The target is an invasion associated locus B family protein from Hyphomicrobiales.

Target sequence: MILAISKTSVNQDVAINLVLPHGLRIPNGVSYQVDTGAVETAAIVSSGPNGAITSIPVSPDFLAGLKSGTTLSVKVQTTSGTELSIPVSLAGFTAAIDRMSAIR

Starting minibinder sequence: GVVVRVEDGVLLIEFEEDGRIFRNPLPFERDEPPVHVFEIYREGDEILLIKRPMPREEFRRILRRIRHELPPDAREIVEPFLQ

The predicted pose of the binder on its target:
């Protein structure tokens, strides 16, 4: 799984995407949660060569959670009905975001 | 340039390749790959931060290329990964 954060250099709009394995029940979307916080959902919006792509709504609370949290838990359903639970370590994430923010 | 630091109990190595900035947290427990990396780069009018798994062979190749720029303490930590 890939976690991508992007910003435009023009107006600094931020987008957050996950690239997930193929073979998922697309209408079920993606559940995500930082540590023991609120469980949120996002739609799977497209697919590419590397997987199914979801767009996570950008909010100050979520970004703060990524910087202060330990694990982002991602859950999806496969076409066979199995739930995949994918833990994403947030170690080093604050410094990486700060490094990205310093680039113009 | 190569930068090495310790953050939250993890050794971080930052280096640049092909206009991309890579930051690798080295695990203190050496489980089998994949190692994860942060990539930071510009694409068009966007700046991207990507967290992705890195195959162990790719990680080892990078470590061999940059090891001469690492401080001695960091070189000792990375040496087991070069085997």

Every structure and effect on binding described here is computed, not measured.

## Step 1: L49M

Binder L49 pairs its backbone with target I5 and packs against I5, A96, I97 and M100. What does L49M do to the interaction?

Nothing notable is predicted, so the starting sequence remains the working design. Methionine keeps those contacts and adds target F93, suggesting that either hydrophobic side chain suits this nonpolar patch.

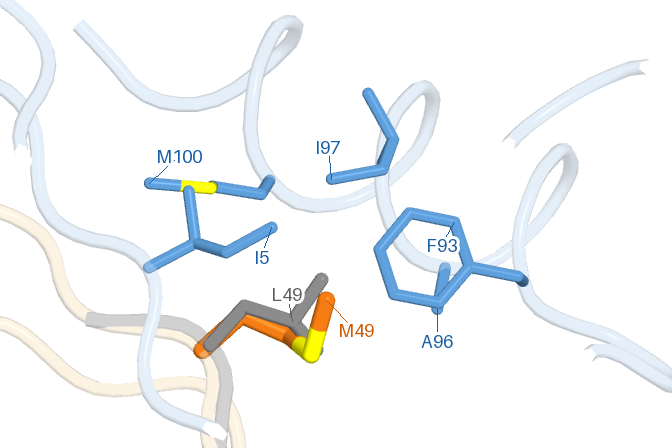
L49M beside target I5, F93, A96, I97 and M100, with the old side chain gray, the new one orange and target residues blue. Each close-up shows one of several predicted models, with close polar atoms joined by dashes; the description keeps to bonds found in a majority of the models.

## Step 2: R42Q

Binder R42 hydrogen-bonds to the backbone of target R104. How should R42Q compare with the working design?

Predicted binding is impaired, and arginine stays. The shorter glutamine only grazes target I103 and R104, apparently losing the bond without supplying a replacement.

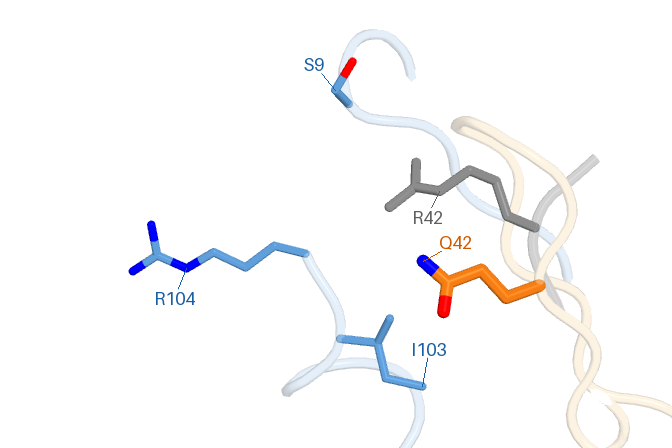
R42Q near target S9, I103 and R104.

## Step 3: R52P

Binder R52 rests against target I2. Does R52P leave affinity intact?

No, predicted affinity drops sharply, and the substitution is discarded. No reliable bound structure emerges. Proline lacks a backbone NH and fits strands poorly, so it may distort the binder strand that pairs with the target.

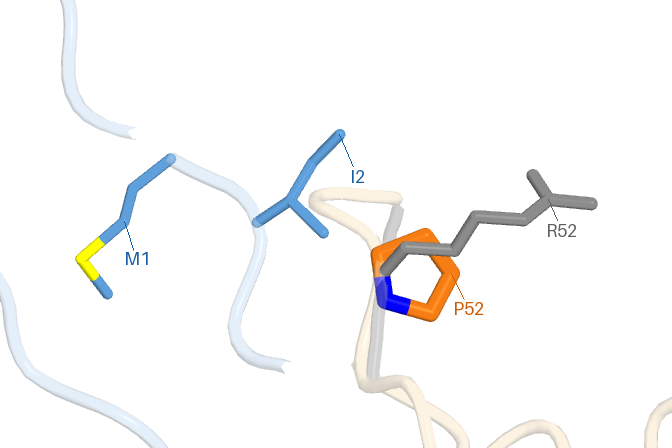
R52P near target M1 and I2.

## Step 4: E16Y

Binder E16 only brushes target R99. What does E16Y do to the interaction?

The modelled interaction holds, and the working design keeps glutamate. Tyrosine hydrogen-bonds to target R99, a gain perhaps offset by removing a negative charge near that arginine.

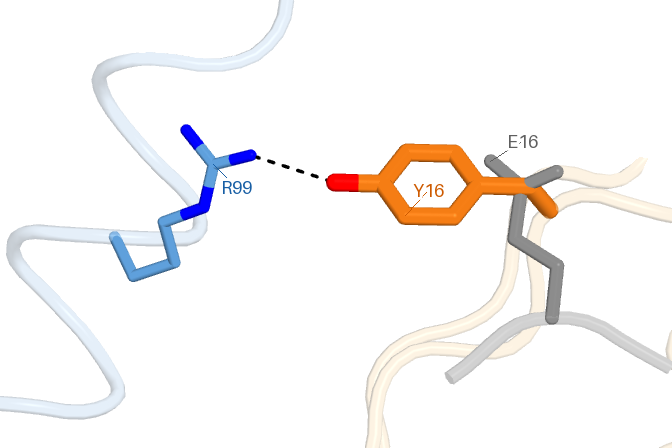
E16Y beside target R99, with the old binder overlaid on the new pose.

## Step 5: L49H

Binder L49 lies between target I5 and the helix bearing A96, I97 and M100. What is expected of L49H?

Binding is predicted to be far weaker, so leucine stays. The complex cannot be modelled with confidence; histidine's polar ring probably suits this nonpolar patch much less than leucine or methionine does.

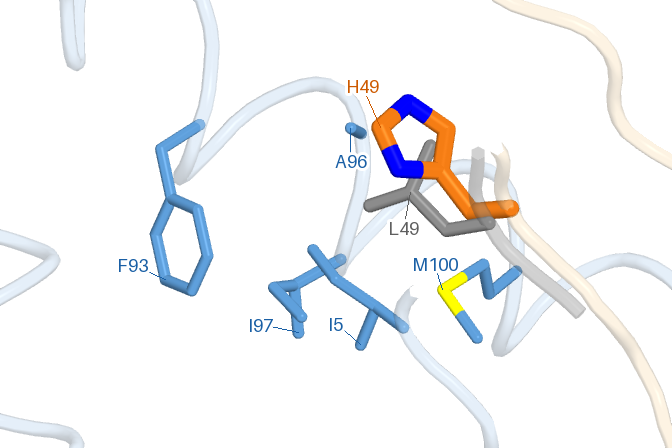
L49H among target I5, F93, A96, I97 and M100.

## Step 6: L49R

Does affinity survive L49R, which replaces that same binder leucine against target I5, A96, I97 and M100?

No, computed affinity falls steeply, and leucine is retained. The binder's placement is again uncertain. Burying a charge among hydrophobic residues is the likely cost.

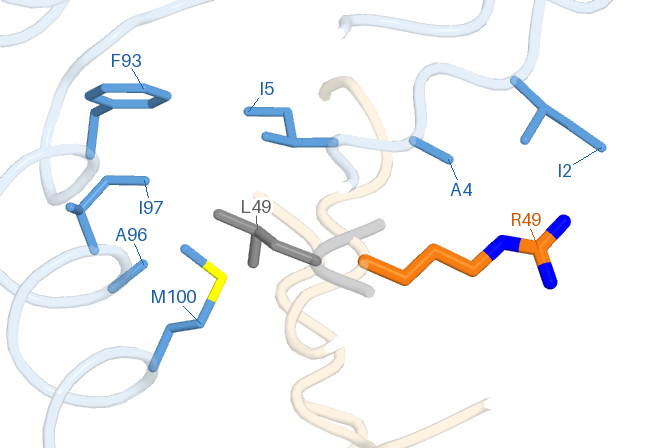
L49R with target residues including I5, F93, A96, I97 and M100.

## Step 7: D31P

Binder D31 sits in a loop with no lasting target contact. How does D31P affect the interaction?

It loosens the predicted interaction and is dropped. Proline makes no lasting contact either, so the contacts do not explain the loss.

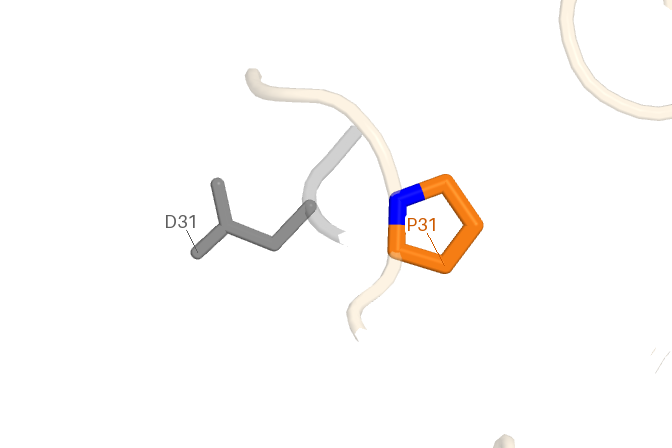
D31P, with the old binder overlaid on the new pose and no target residue close enough to draw.

## Step 8: I21D

Binder I21 occupies a strand without consistently touching the target. How should I21D fare against the working design?

Expected binding is comparable, and isoleucine stays. Aspartate does not engage the target either, which may explain the tolerance. Elsewhere, binder E7 gains contact with target A95.

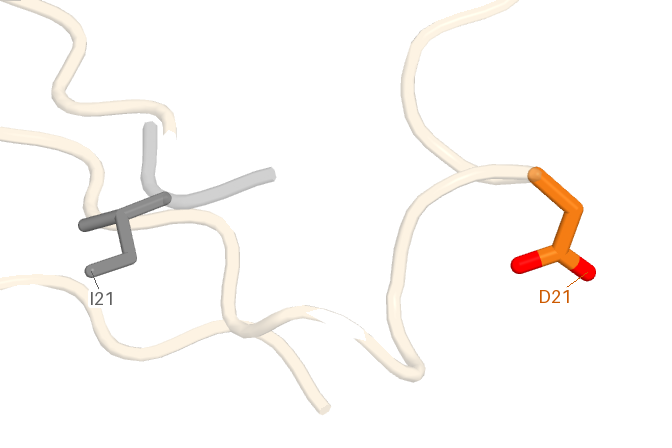
I21D, with the old binder overlaid on the new pose and no target residue within drawing range.

## Step 9: F38V

Binder F38 covers target G92, F93 and A96. Does F38V preserve affinity?

Yes, predicted affinity is intact, though the working design keeps phenylalanine. Valine only skims target F93 and A96. Binder L49 loses its packing against target I5, but it and binder K51 both pick up target F93, possibly compensating for the missing ring.

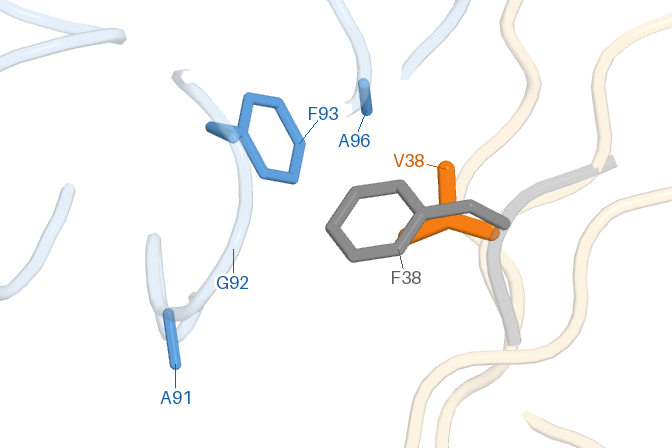
F38V beside target A91, G92, F93 and A96.

## Step 10: R42V

Binder R42 bonds to the backbone of target R104. What does R42V do to the interaction?

Little changes in the prediction, and arginine remains. Valine packs against target I103, while binder D45 meets target V10. Nonpolar packing plausibly makes up for the lost hydrogen bond, as glutamine's glancing contact could not.

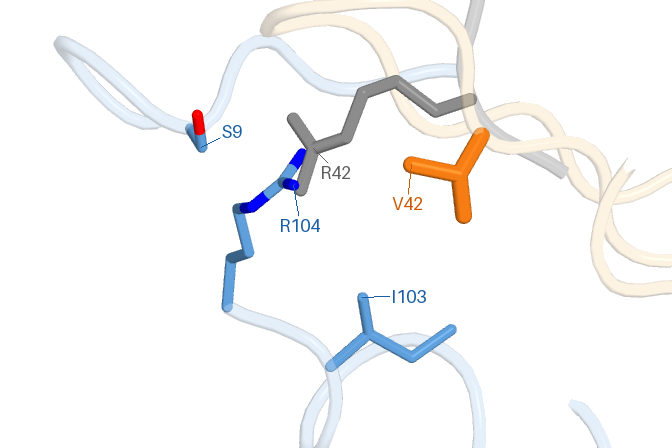
R42V near target S9, I103 and R104.

## Step 11: E14G

Binder E14 lies against target R99 and forms a salt bridge with it. What is the outlook for E14G?

Predicted binding is impaired, so glutamate stays. No dependable bound structure results. Glycine cannot form the salt bridge and may also destabilize the binder's strand.

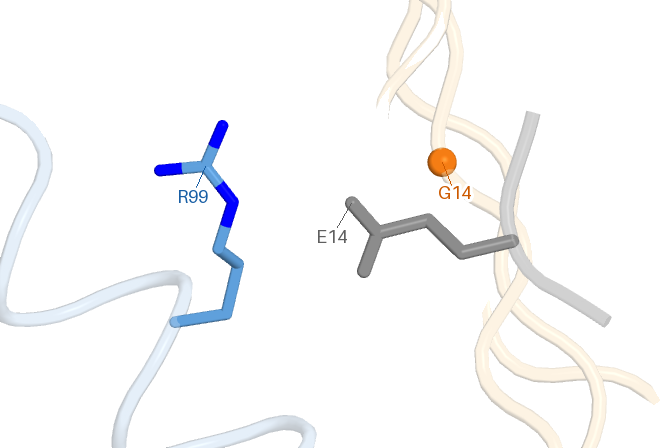
E14G beside target R99.

## Step 12: R23I

Binder R23, on a strand, has no stable contact with the target. Does R23I leave affinity unchanged?

No, predicted affinity rises greatly, and R23I enters the working design. Isoleucine packs against target A96 and R99. Binder I21 now reaches R99 too, and binder P25 meets target A91 and G92. Replacing a positive charge near R99 with a strand-friendly hydrophobic group probably lets this strand settle against the target helix.

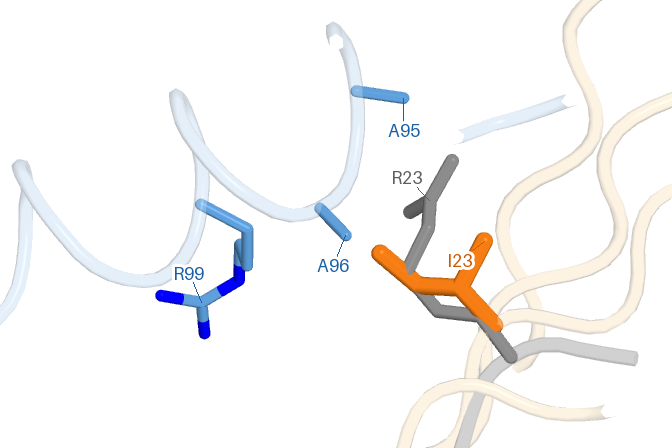
R23I beside target A95, A96 and R99.

## Step 13: D45G

Binder loop residue D45 lightly touches target K7 and T8. How does D45G affect the interaction?

The computed interaction holds, and the substitution is not carried forward. Glycine grazes target T8, binder E46 gains a hydrogen bond to target S6, and binder F38 loses target A91. The aspartate side chain seems to contribute little.

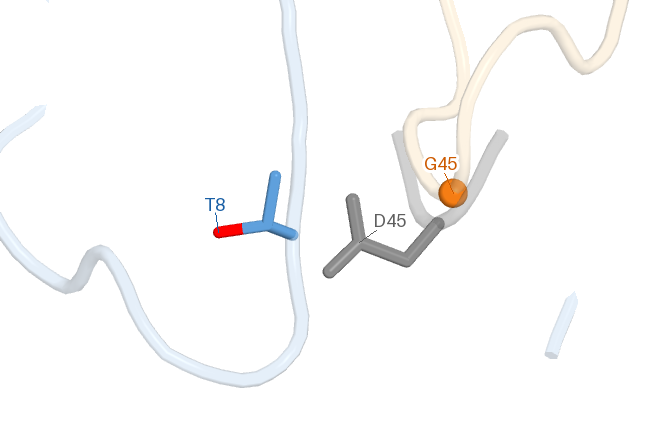
D45G near target T8.

## Step 14: I47R

Binder I47 pairs its backbone with target K7 and nestles against K7, M100 and I103. How should I47R compare with the working design?

Binding is expected to weaken, so isoleucine stays. Arginine keeps the pairing and the target I103 contact, even bonding to that residue's backbone, but stops packing against K7 and M100. Elsewhere, the binder gains contacts with target A95 and R99 and loses others with A91 and G92. The lost packing probably outweighs the additions.

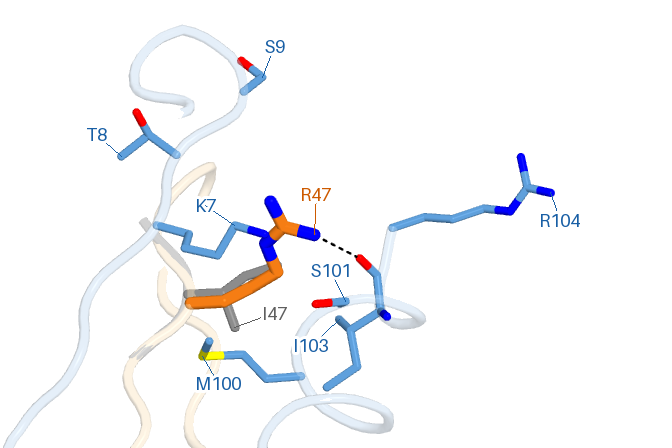
I47R with target residues including K7, M100 and I103.

## Step 15: L48V

Binder L48 leans on target S6. Does L48V leave affinity intact?

Yes, modelled affinity holds, and the working design is unchanged. Valine scarcely reaches target I5 and S6, and binder E46 loses target T8, suggesting that this packing matters little.

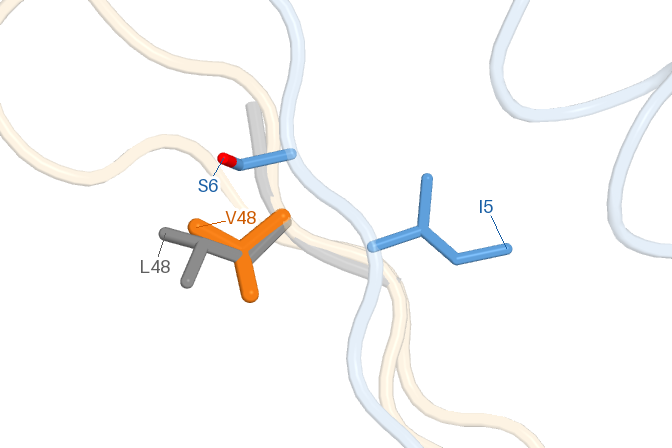
L48V beside target I5 and S6.

## Step 16: I21L

Binder I21 now rests against target R99. What does I21L do to the interaction?

No notable change is predicted, and isoleucine remains. Leucine keeps the contact, probably because its size and chemistry are similar. Binder I23 gains target A95, while binder I40, E46 and I47 lose target R99, T8 and M100, respectively.

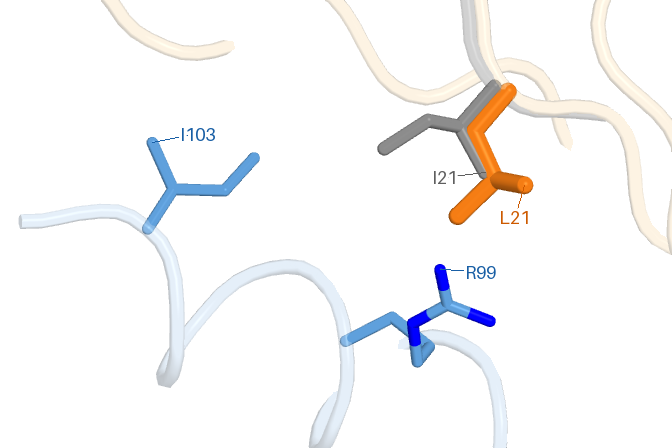
I21L near target R99 and I103.

## Step 17: V4A

Binder V4, in the first strand, makes no persistent target contact. How should V4A fare against the working design?

Predicted binding improves, and V4A joins R23I in the working design. Alanine makes no persistent contact either, although binder E14 gains packing against target R99. A subtle adjustment of the binder's sheet is possible, but the contacts do not establish a cause.

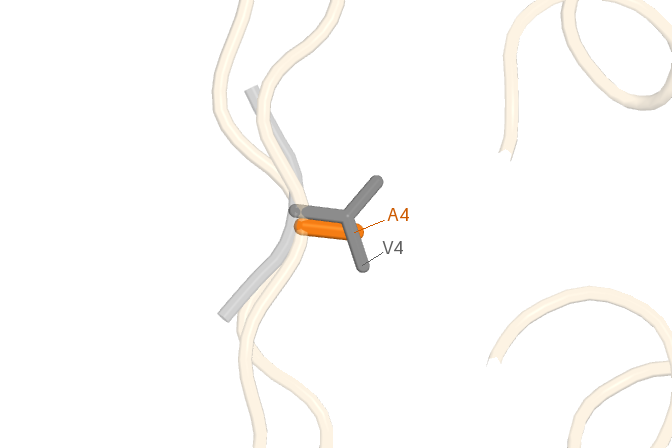
V4A, with no target residue close enough to draw.

## Step 18: H36Q

Binder H36 hydrogen-bonds to the backbone of target A91. Does H36Q preserve affinity?

No, predicted affinity drops, and histidine stays. Glutamine finds no steady partner on the target. Binder I23 gains target A95, but binder E14 and P25 lose packing against target R99 and G92, and binder K51 loses its bond to the backbone of target S89. Histidine may help hold the binder against this target loop.

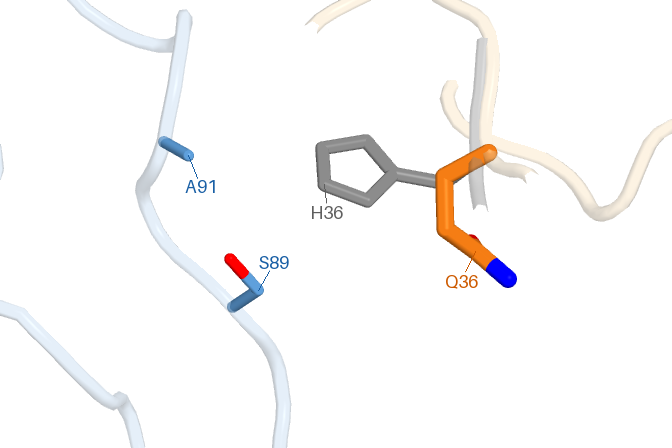
H36Q near target S89 and A91.

## What does this target want from a binder?

The best design carries V4A and R23I. It is predicted to bind far better than the starting design, with a confidently modelled interface.

Final sequence: GVVARVEDGVLLIEFEEDGRIFINPLPFERDEPPVHVFEIYREGDEILLIKRPMPREEFRRILRRIRHELPPDAREIVEPFLQ

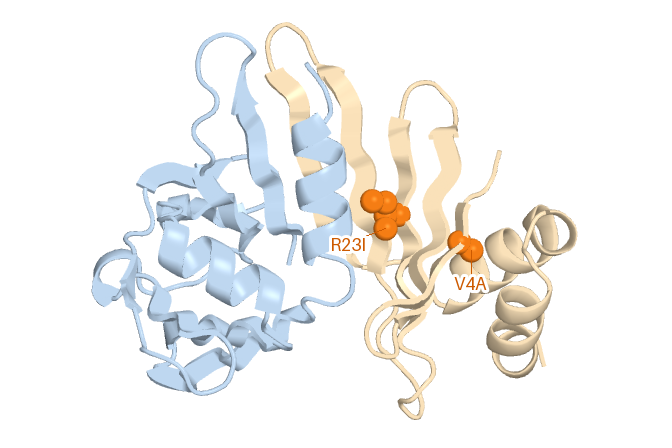
The final complex, with the target pale blue, the binder pale orange and the side chains changed by V4A and R23I as orange spheres.

The predictions favor a binder strand whose I47, L49 and K51 pair backbone to backbone with target K7, I5 and L3. Against the target helix, they favor hydrophobic binder side chains: leucine or methionine at 49, isoleucine at 47, and isoleucine at 23, the source of the largest gain.

Around that center, they favor binder E14 for its salt bridge with target R99, and binder H36 for its bond to target A91. Binder position 42 accepts hydrogen-bonding arginine or nonpolar valine, while 38 and 48 each tolerate valine. Alanine is preferred to valine at binder position 4, for unclear reasons.

The predictions weigh most heavily against histidine or arginine at binder position 49 and proline at 52. They also disfavor glycine at 14, proline at 31, glutamine at 36 or 42, and arginine at 23 or 47.